# Side-chain swaps in a minibinder for alpha-ribazole phosphatase

The target is alpha-ribazole phosphatase from Bacillota.

Target sequence: MRMILLRHGQTDWNAWQKYQGQTDIPLNDIGRKQAAEAAHYLKEYEEVQAIYCSDLIRAHETAAIIGQKLGREIIPDRRLREVDFGRWEGMSYSEVYARYPQEFDAWFNNTRRFIIPGGESFQQLQDRVLAAIEDIYQGPHETVLIVTHGGVIKAILDHIDEKTDLWDRAVDTAAMRVVEIDSEGEMKYLAP

Starting minibinder: MSRRRRTRQAAMHAWYDAYVAGRTDEPVAPIDEDLPQLDGVLFEELTYAELGEFLDELFIRYM

This is the structural model for those sequences.
């Protein structure tokens, strides 16, 4: 199976450098344009048979724009949601660090297991994401699109290559990553 | 911990120390001579306020 991972288009909170998590912020005009550009690329260069997305509106809208262009229905799955940033949602790095310096240091030093206050850990995110990927893999399609979030894409890539530091992977809005899953269920990352 | 992650951490601590001291308009003092920059941005060319803005953008791109 060929899995195309797409981060949703830009929102105003991306432009304002705010953690969004599971706060339901819609695409901005740049984000809608990014989704249309991704749709054009996917129609020309890929054979997408199914579209899965996070049920958060920024991912769902990105998927809907693409689905309209490709003539495909979209399949929302809440397990593909961004990490729950809990009490940090709506704050920037500098705002969180100024207010919660000890918790932020703990999170940065143990990102995998530290539970963000009122939110979830990276490990909890990865577990629910990999469960969603397993169900998608058991489906009948050879090429699928997954419209999701930066943390989700990092969780999938971390599962493939756990030697790369989590903090060394950049995933910009509308970025694409390609993963292949073989007949034995082994995932490998293909460079974009 | 990768070099990039160590560099980010050093910059985070330097920014926070300047923030609590009320000195964010000051030029960034040498943080660590082995970790002077990240992604082509030399920290000593910034004020601490500008370092905070750089870190705000950096954290959104990487998480």
């Amino acid at each position: 199976m060929r899995m195309i991972l797409l981060r949703h288009g830009q929102t105003d909170w991306n432009a304002w450098q705010k953690y969004q998590g599971q706060t339901d912020i819609p695409l901005n005009d740049i984000g809608r344009k990014q989704a249309a550009e991704a749709a054009h690329y996917l129609k020309e260069y890929e054979e997408v048979q199914a579209i899965y997305c996070s049920d958060l509106i920024r991912a769902h809208e990105t998927a809907a724009i693409i689905g309209q262009k490709l003539g495909r229905e979209i399949i929302p799955d809440r397990r593909l949601r961004e990490v729950d940033f809990g009490r940090w949602e709506g704050m920037s790095y500098s705002e969180v660090y100024a207010r919660y310096p000890q918790e932020f240091d703990a999170w940065f030093n143990n990102t995998r297991r530290f539970i963000i206050p009122g939110g979830e850990s990276f490990q909890q995110l990865q577990d629910r994401v990999l469960a969603a990927i397993e169900d998608i893999y058991q489906g009948p399609h050879e090429t699928v699109l997954i419209v999701t979030h930066g943390g989700v894409i990092k969780a999938i890539l971390d599962h493939i290559d756990e030697k790369t530091d989590l903090w060394d992977r950049a995933v910009d809005t509308a970025a694409m990553r390609v993963v292949e899953i073989d007949s034995e269920g082994e995932m490998k990352y293909l460079a974009p | 911990m990768s070099r990039r992650r160590r560099t980010r951490q050093a910059a985070m601590h330097a920014w926070y120390d300047a923030y609590v001291a009320g000195r964010t308009d000051e030029p960034v003092a040498p943080i660590d001579e082995d970790l002077p920059q990240l992604d082509g941005v030399l920290f000593e060319e910034l004020t601490y306020a500008e370092l905070g803005e750089f870190l705000d953008e950096l954290f959104i791109r990487y998480m």

Every structure and every verdict on binding here comes from prediction, and none has been measured.

## 1. M1F

The first candidate carries M1F, and the calculation strongly disfavors it. The binder's M1 sits in the N-terminal loop and only grazes the target's N109 and D165. With phenylalanine there, the model cannot place the binder reliably. Such light contacts do not explain so large a setback, and the starting design remains the parent sequence.

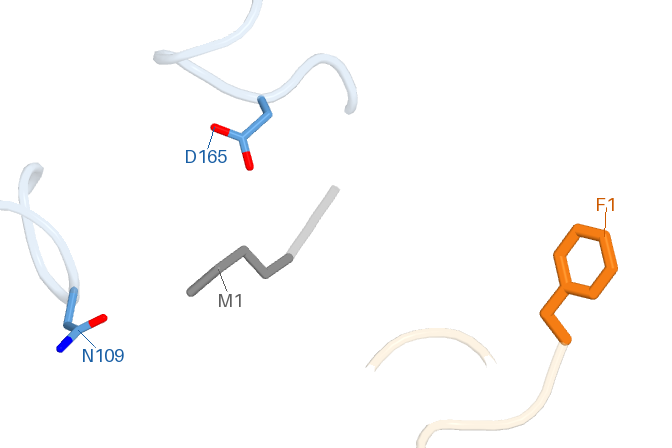
M1F laid onto the parent's pose near the target's N109 and D165, with the old side chain gray, the new one orange and target residues blue. Only one of the repeated predictions is pictured each time, with dashes for its possible hydrogen bonds; some don't hold up in repeat predictions, and the text doesn't count them.

## 2. Y62I

Y62I, at the end of the binder's second helix, comes out behind in the prediction. The tyrosine lies along the target's W167, D168, R169 and A170, and its backbone hydrogen-bonds to the target's K154. Isoleucine keeps that bond and still meets W167 and A170, but loses D168 and R169. Elsewhere, the binder's S2 and M63 lose their packing against the target's D165 and F85, respectively. A short, branched side chain probably covers this stretch less well than a broad ring, and Y62 stays.

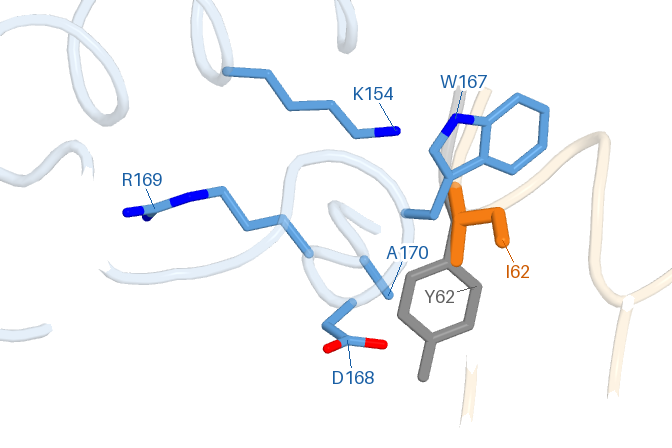
Y62I beside the target's K154 and W167 through A170.

## 3. D56E

With D56E, the binder is far less likely to bind, by the model. D56, in the second helix, rests against the target's Q17 and hydrogen-bonds to both the backbone and the side chain of the target's S94. The glutamate version has no dependable placement. Since the charge is unchanged, I suspect geometry: one extra methylene could carry the carboxylate past the spot where it satisfies S94. The aspartate is retained.

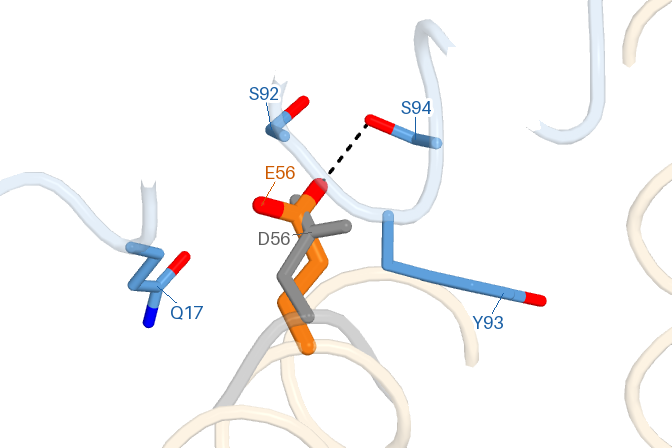
D56E with the target's Q17, S92, Y93 and S94.

## 4. R8N

The swap R8N, in the first helix, is predicted to bind much more weakly. The binder's R8 lies against the target's F108 and reaches the backbone of the target's W167 with a hydrogen bond. Asparagine leaves the docking uncertain. It is short and polar, so it plausibly lacks the reach and the hydrocarbon surface that arginine's stem offers these aromatic residues. The parent sequence is unchanged.

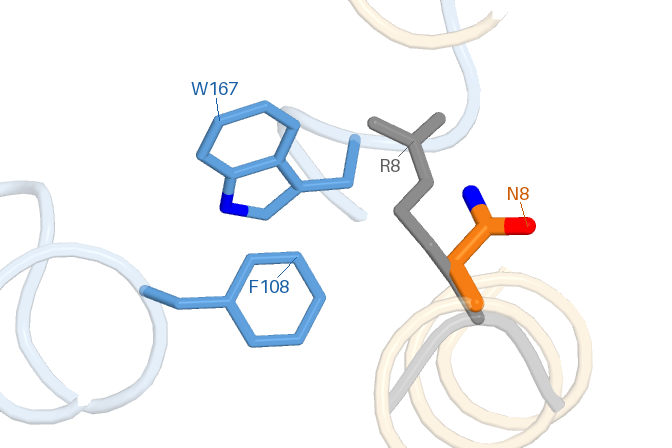
R8N overlaid on the parent's pose, next to the target's F108 and W167.

## 5. M12W

M12W falls far behind in the prediction. From the binder's first helix, M12 nestles among the target's Y93, Y97, F104 and F108, an aromatic cluster well suited to a flexible, sulfur-containing side chain. With tryptophan, no trustworthy complex emerges. The likely problem is size, since a rigid indole cannot bend into the space as methionine can. The swap is dropped.

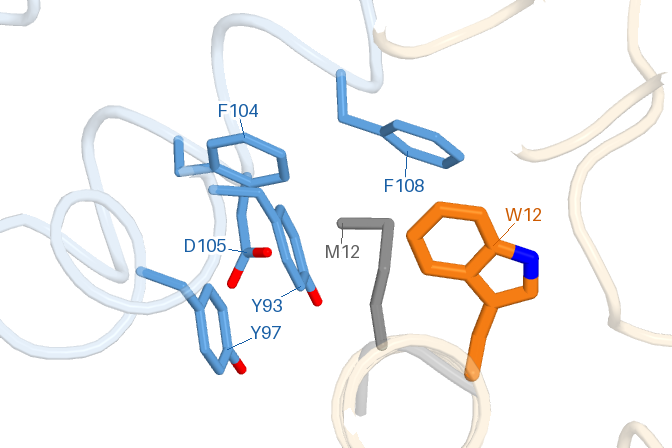
M12W among the target's Y93, Y97, F104, D105 and F108.

## 6. R61Y

The calculation disfavors R61Y, in the second helix. The binder's R61 forms a salt bridge with the target's D172 and a backbone-to-backbone hydrogen bond with the target's V171. Tyrosine holds neither, merely brushing the target's K154, A170, V171 and D172, and the binder's neighboring Y62 loses touch with the target's D168. Removing the positive charge seems to loosen this end of the helix, backbone included, so arginine stays.

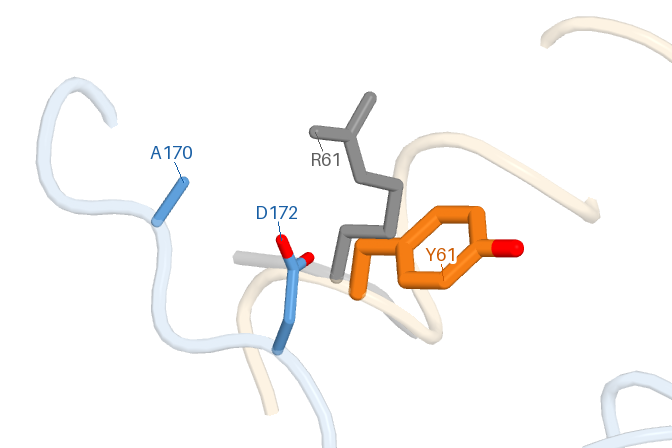
R61Y near the target's A170 and D172.

## 7. H13Y

The H13Y candidate is much less likely to bind, by the model. H13, on the binder's first helix, hydrogen-bonds to the target's D105. With tyrosine, the binder's position becomes too uncertain to read contacts from. Tyrosine can also donate a hydrogen bond, but its hydroxyl sits farther out than histidine's ring nitrogens and may overshoot the carboxylate. The parent sequence keeps its histidine.

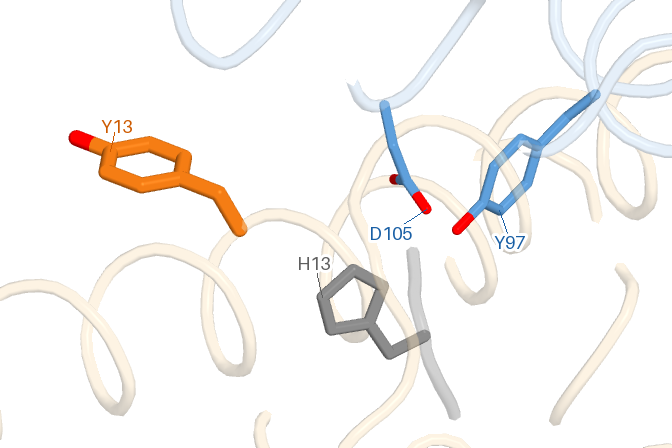
H13Y superposed on the parent's pose, with the target's Y97 and D105.

## 8. F59Y

F59Y is strongly disfavored by the calculation. The binder's F59 projects from the second helix into a hydrophobic pocket lined by the target's Y93, F104, F108 and W167. Tyrosine adds only a hydroxyl, yet the model no longer settles on a binding mode. My reading is that the pocket has either no room for that oxygen or no partner to make up for the water it would shed. F59 remains.

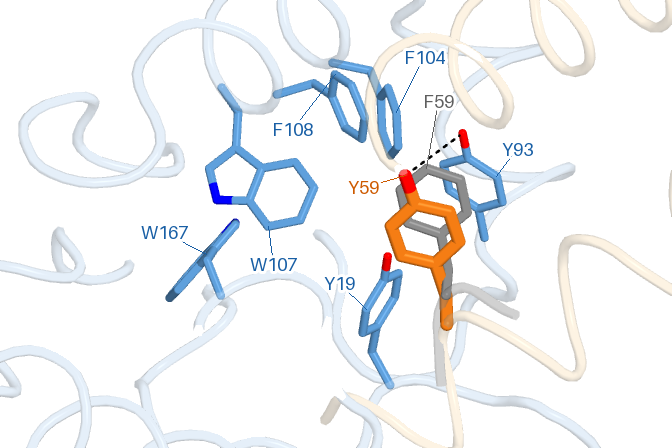
F59Y surrounded by the target's Y19, Y93, F104, W107, F108 and W167.

## 9. R4D

R4D comes out about level with the parent sequence in the prediction. R4, early in the binder's first helix, lies against the target's D168 and forms a salt bridge with it. Aspartate puts a like charge near D168 instead, and the binder's M63 also slips off the target's F85. That a charge reversal costs so little suggests this pair contributes little, perhaps because water screens it. With nothing gained, the swap is not adopted.

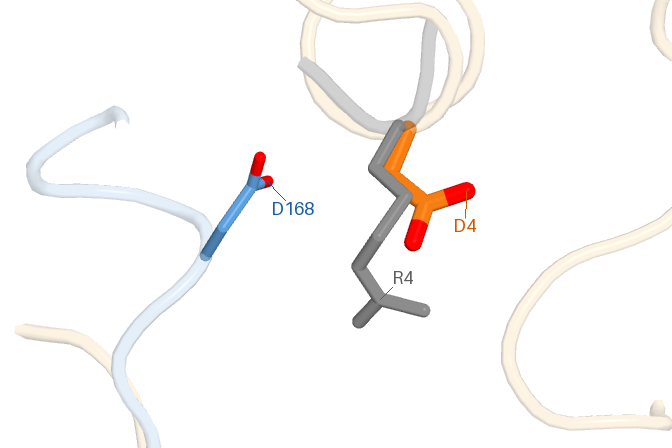
R4D facing the target's D168.

## 10. Q9N

Q9N is predicted to bind far more weakly. The binder's Q9, in the first helix, leans on the target's F108 and hydrogen-bonds to the target's N109. Asparagine offers the same amide on a stem one carbon shorter, and the model finds no convincing arrangement for it. Length may be the issue, with the shorter side chain unable to lie across F108. Glutamine is kept.

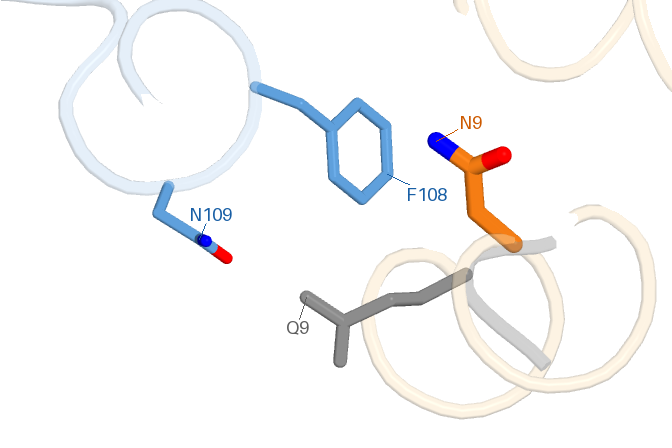
R8's neighbor swap Q9N, laid onto the parent's pose beside the target's F108 and N109.

## 11. R8M

R8M comes out ahead in the prediction. The binder's R8 touches the target's F108 and hydrogen-bonds to the backbone of the target's W167, whereas methionine makes nonpolar contact with both residues. The binder's R4 takes over the bond to the W167 backbone, giving up its salt bridge with the target's D168.

Taken with R8N, this suggests that the site rewards a long, greasy side chain and has no need of a charge. R8M joins the parent sequence.

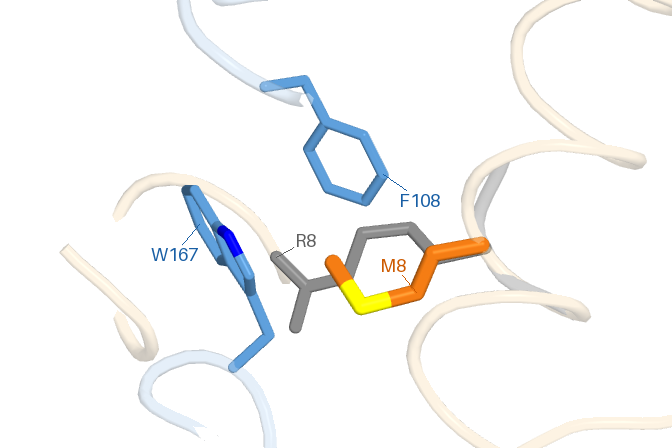
R8M against the target's F108 and W167.

## 12. R5Y

With R5Y added, the predicted binding is essentially unchanged. R5, in the binder's first helix, contacts the target's F108, D165 and W167, with a salt bridge to D165 and a hydrogen bond to the F108 backbone. Tyrosine preserves the interactions with F108 and W167 but trades D165 for a hydrogen bond to the target's N109.

Other contacts shuffle too. The binder's S2 switches its hydrogen bond from the target's D168 to D165, and its R61 gains the target's A170. Meanwhile, the binder's Y62 loses its bond to the target's K154, and its M63 leaves the target's W107. Gains and losses appear to cancel, and R5 stays.

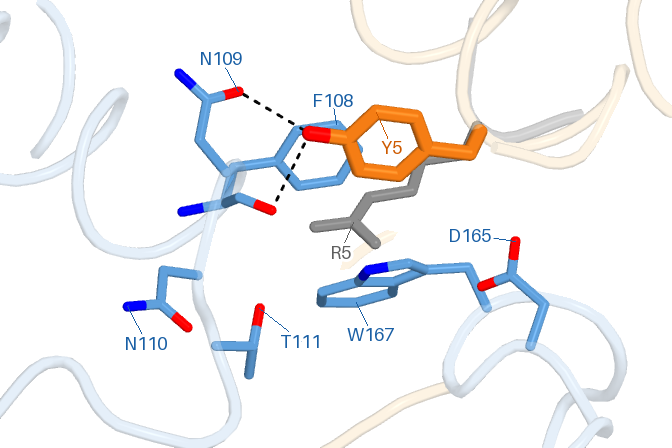
R5Y with the target's F108, N109, N110, T111, D165 and W167.

## 13. L55W

The L55W candidate is far less likely to bind, by the model. Leucine and tryptophan at this second-helix position both rest on the target's Y93, so the larger ring finds no new partner. The binder's F59 picks up the target's Y19, while its S2 and R5 lose their packing against the target's D165. The bulk may nudge the binder out of position, though these shifts hardly account for the size of the drop. The swap is discarded.

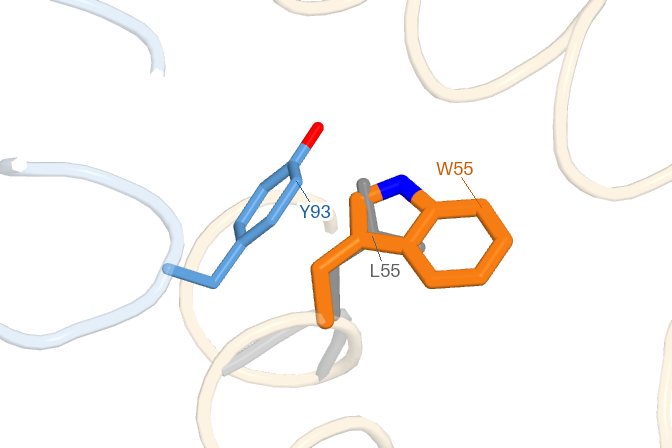
L55W next to the target's Y93.

## 14. M63F

M63F, at the binder's C-terminus, is predicted to bind more tightly. In the parent sequence, methionine touches the target's W107, F122 and W167. Phenylalanine lets go of F122, keeps the tryptophans and extends to the target's E82, V83, F85, G151 and K154. A flat, rigid ring appears to fill this largely aromatic recess more completely.

The binder also gains backbone hydrogen bonds from its S2 to the target's D165 and from its I60 to the target's R7, and its R61 settles against the target's A170. The parent sequence now carries both R8M and M63F.

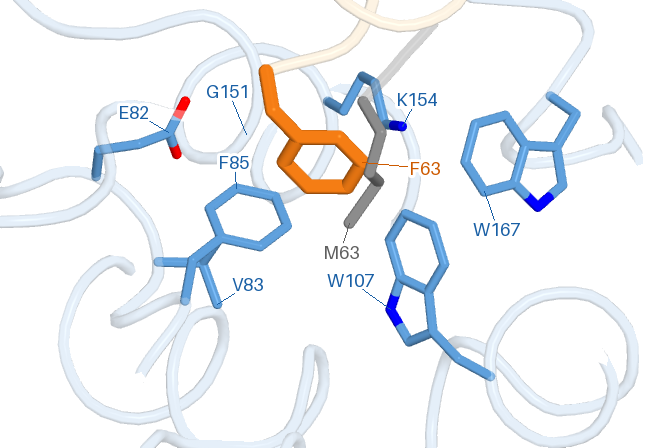
M63F amid the target's E82, V83, F85, W107, G151, K154 and W167.

## 15. Q9R

The calculation neither favors nor disfavors Q9R. Like glutamine, arginine lies against the target's F108, but the hydrogen bond to the target's N109 disappears, as does a contact between the binder's F59 and the target's W107. The N109 bond therefore looks dispensable. Although Q9N was tried in an earlier parent sequence, both results fit the idea that reaching F108 matters more than having an amide. Q9 is retained.

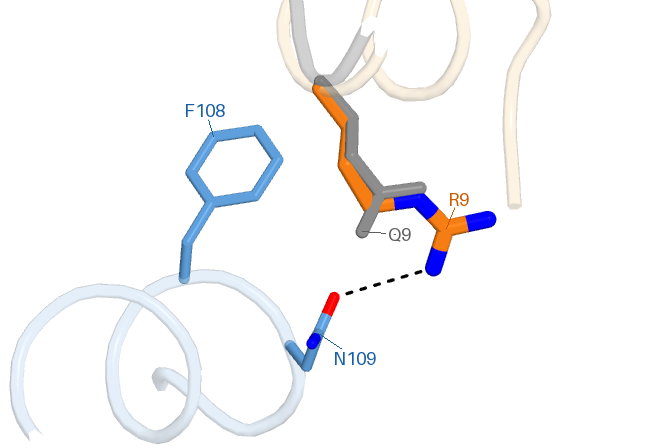
Q9R alongside the target's F108 and N109.

## 16. P36N

P36N leaves the binder about as likely to bind, by the model. Position 36 lies in a binder loop, and neither proline nor asparagine makes lasting contact with the target. Removing proline should free the backbone somewhat, but the interface shows no sign of it. The parent sequence stands.

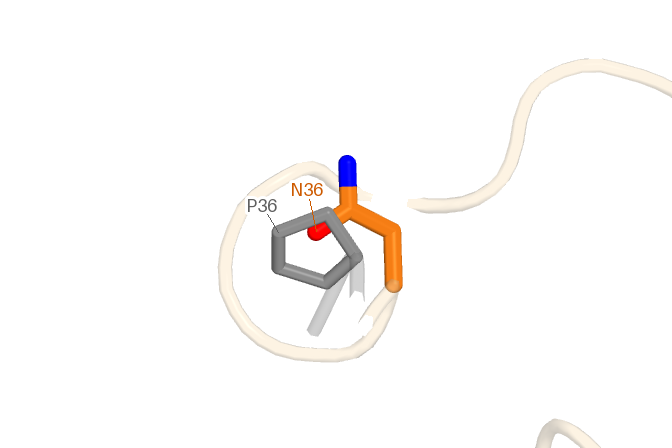
P36N, with no target residue near enough to be drawn.

## 17. L55I

L55I comes out behind in the prediction. Isoleucine touches the target's Y93 just as leucine does. The binder's first helix gains contacts, with its R5 meeting the target's N109, its H13 hydrogen-bonding to Y97 and its Y16 reaching A98. In the second helix, however, the binder's I60 loses the target's K18 and Y19.

Branching close to the backbone may alter how this helix seats. Together with L55W, this suggests that shape matters here beyond simply touching Y93, and leucine stays.

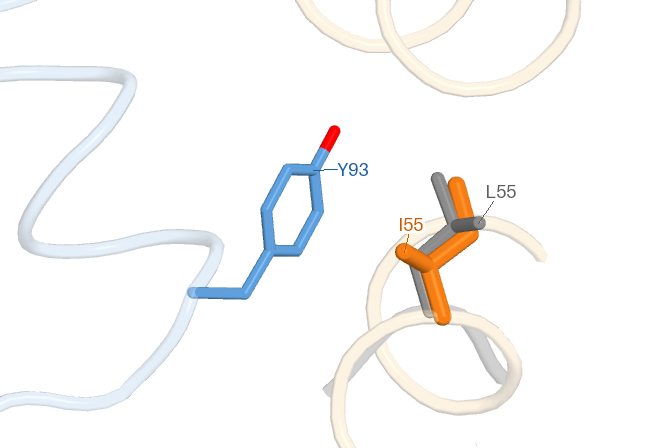
L55I beside the target's Y93.

## The resulting design

The best design combines R8M and M63F. It comes out far ahead of the starting minibinder in the prediction, and its interface is modelled with confidence.

Final sequence: MSRRRRTMQAAMHAWYDAYVAGRTDEPVAPIDEDLPQLDGVLFEELTYAELGEFLDELFIRYF

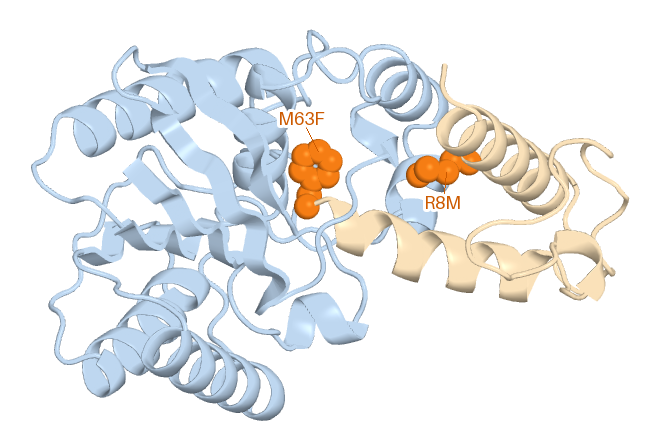
The whole final complex, with the target pale blue, the binder pale orange and the side chains that differ from the start as orange spheres.

## What this target wants from a binder

Above all, the predictions favor well-fitted nonpolar side chains against the target's aromatic surface of Y93, Y97, F104, W107, F108 and W167. On the binder, that means methionine at 8 and 12, leucine at 55, and phenylalanine at 59 and 63, with a broad ring such as tyrosine at 62. The binder's W15, Y16, Y19 and I60 extend the modelled interface, but no swap tests them.

Around this core, the calculations prefer the binder's D56 for the target's S94, its H13 for the target's D105, and its R61 for the target's D172. Binder position 9 seems to need enough length to reach the target's F108, which glutamine and arginine both supply. Positions 4, 5 and 36 tolerate the swaps tried, so the salt bridges from the binder's R4 and R5 look optional.

The predictions argue against extra bulk at binder positions 12, 13 and 55, a hydroxyl at 59, a longer acid at 56, and a short polar side chain at 8 or 9. They also disfavor isoleucine at 55 or 62, tyrosine at 61 and, for reasons the contacts leave unclear, phenylalanine at 1.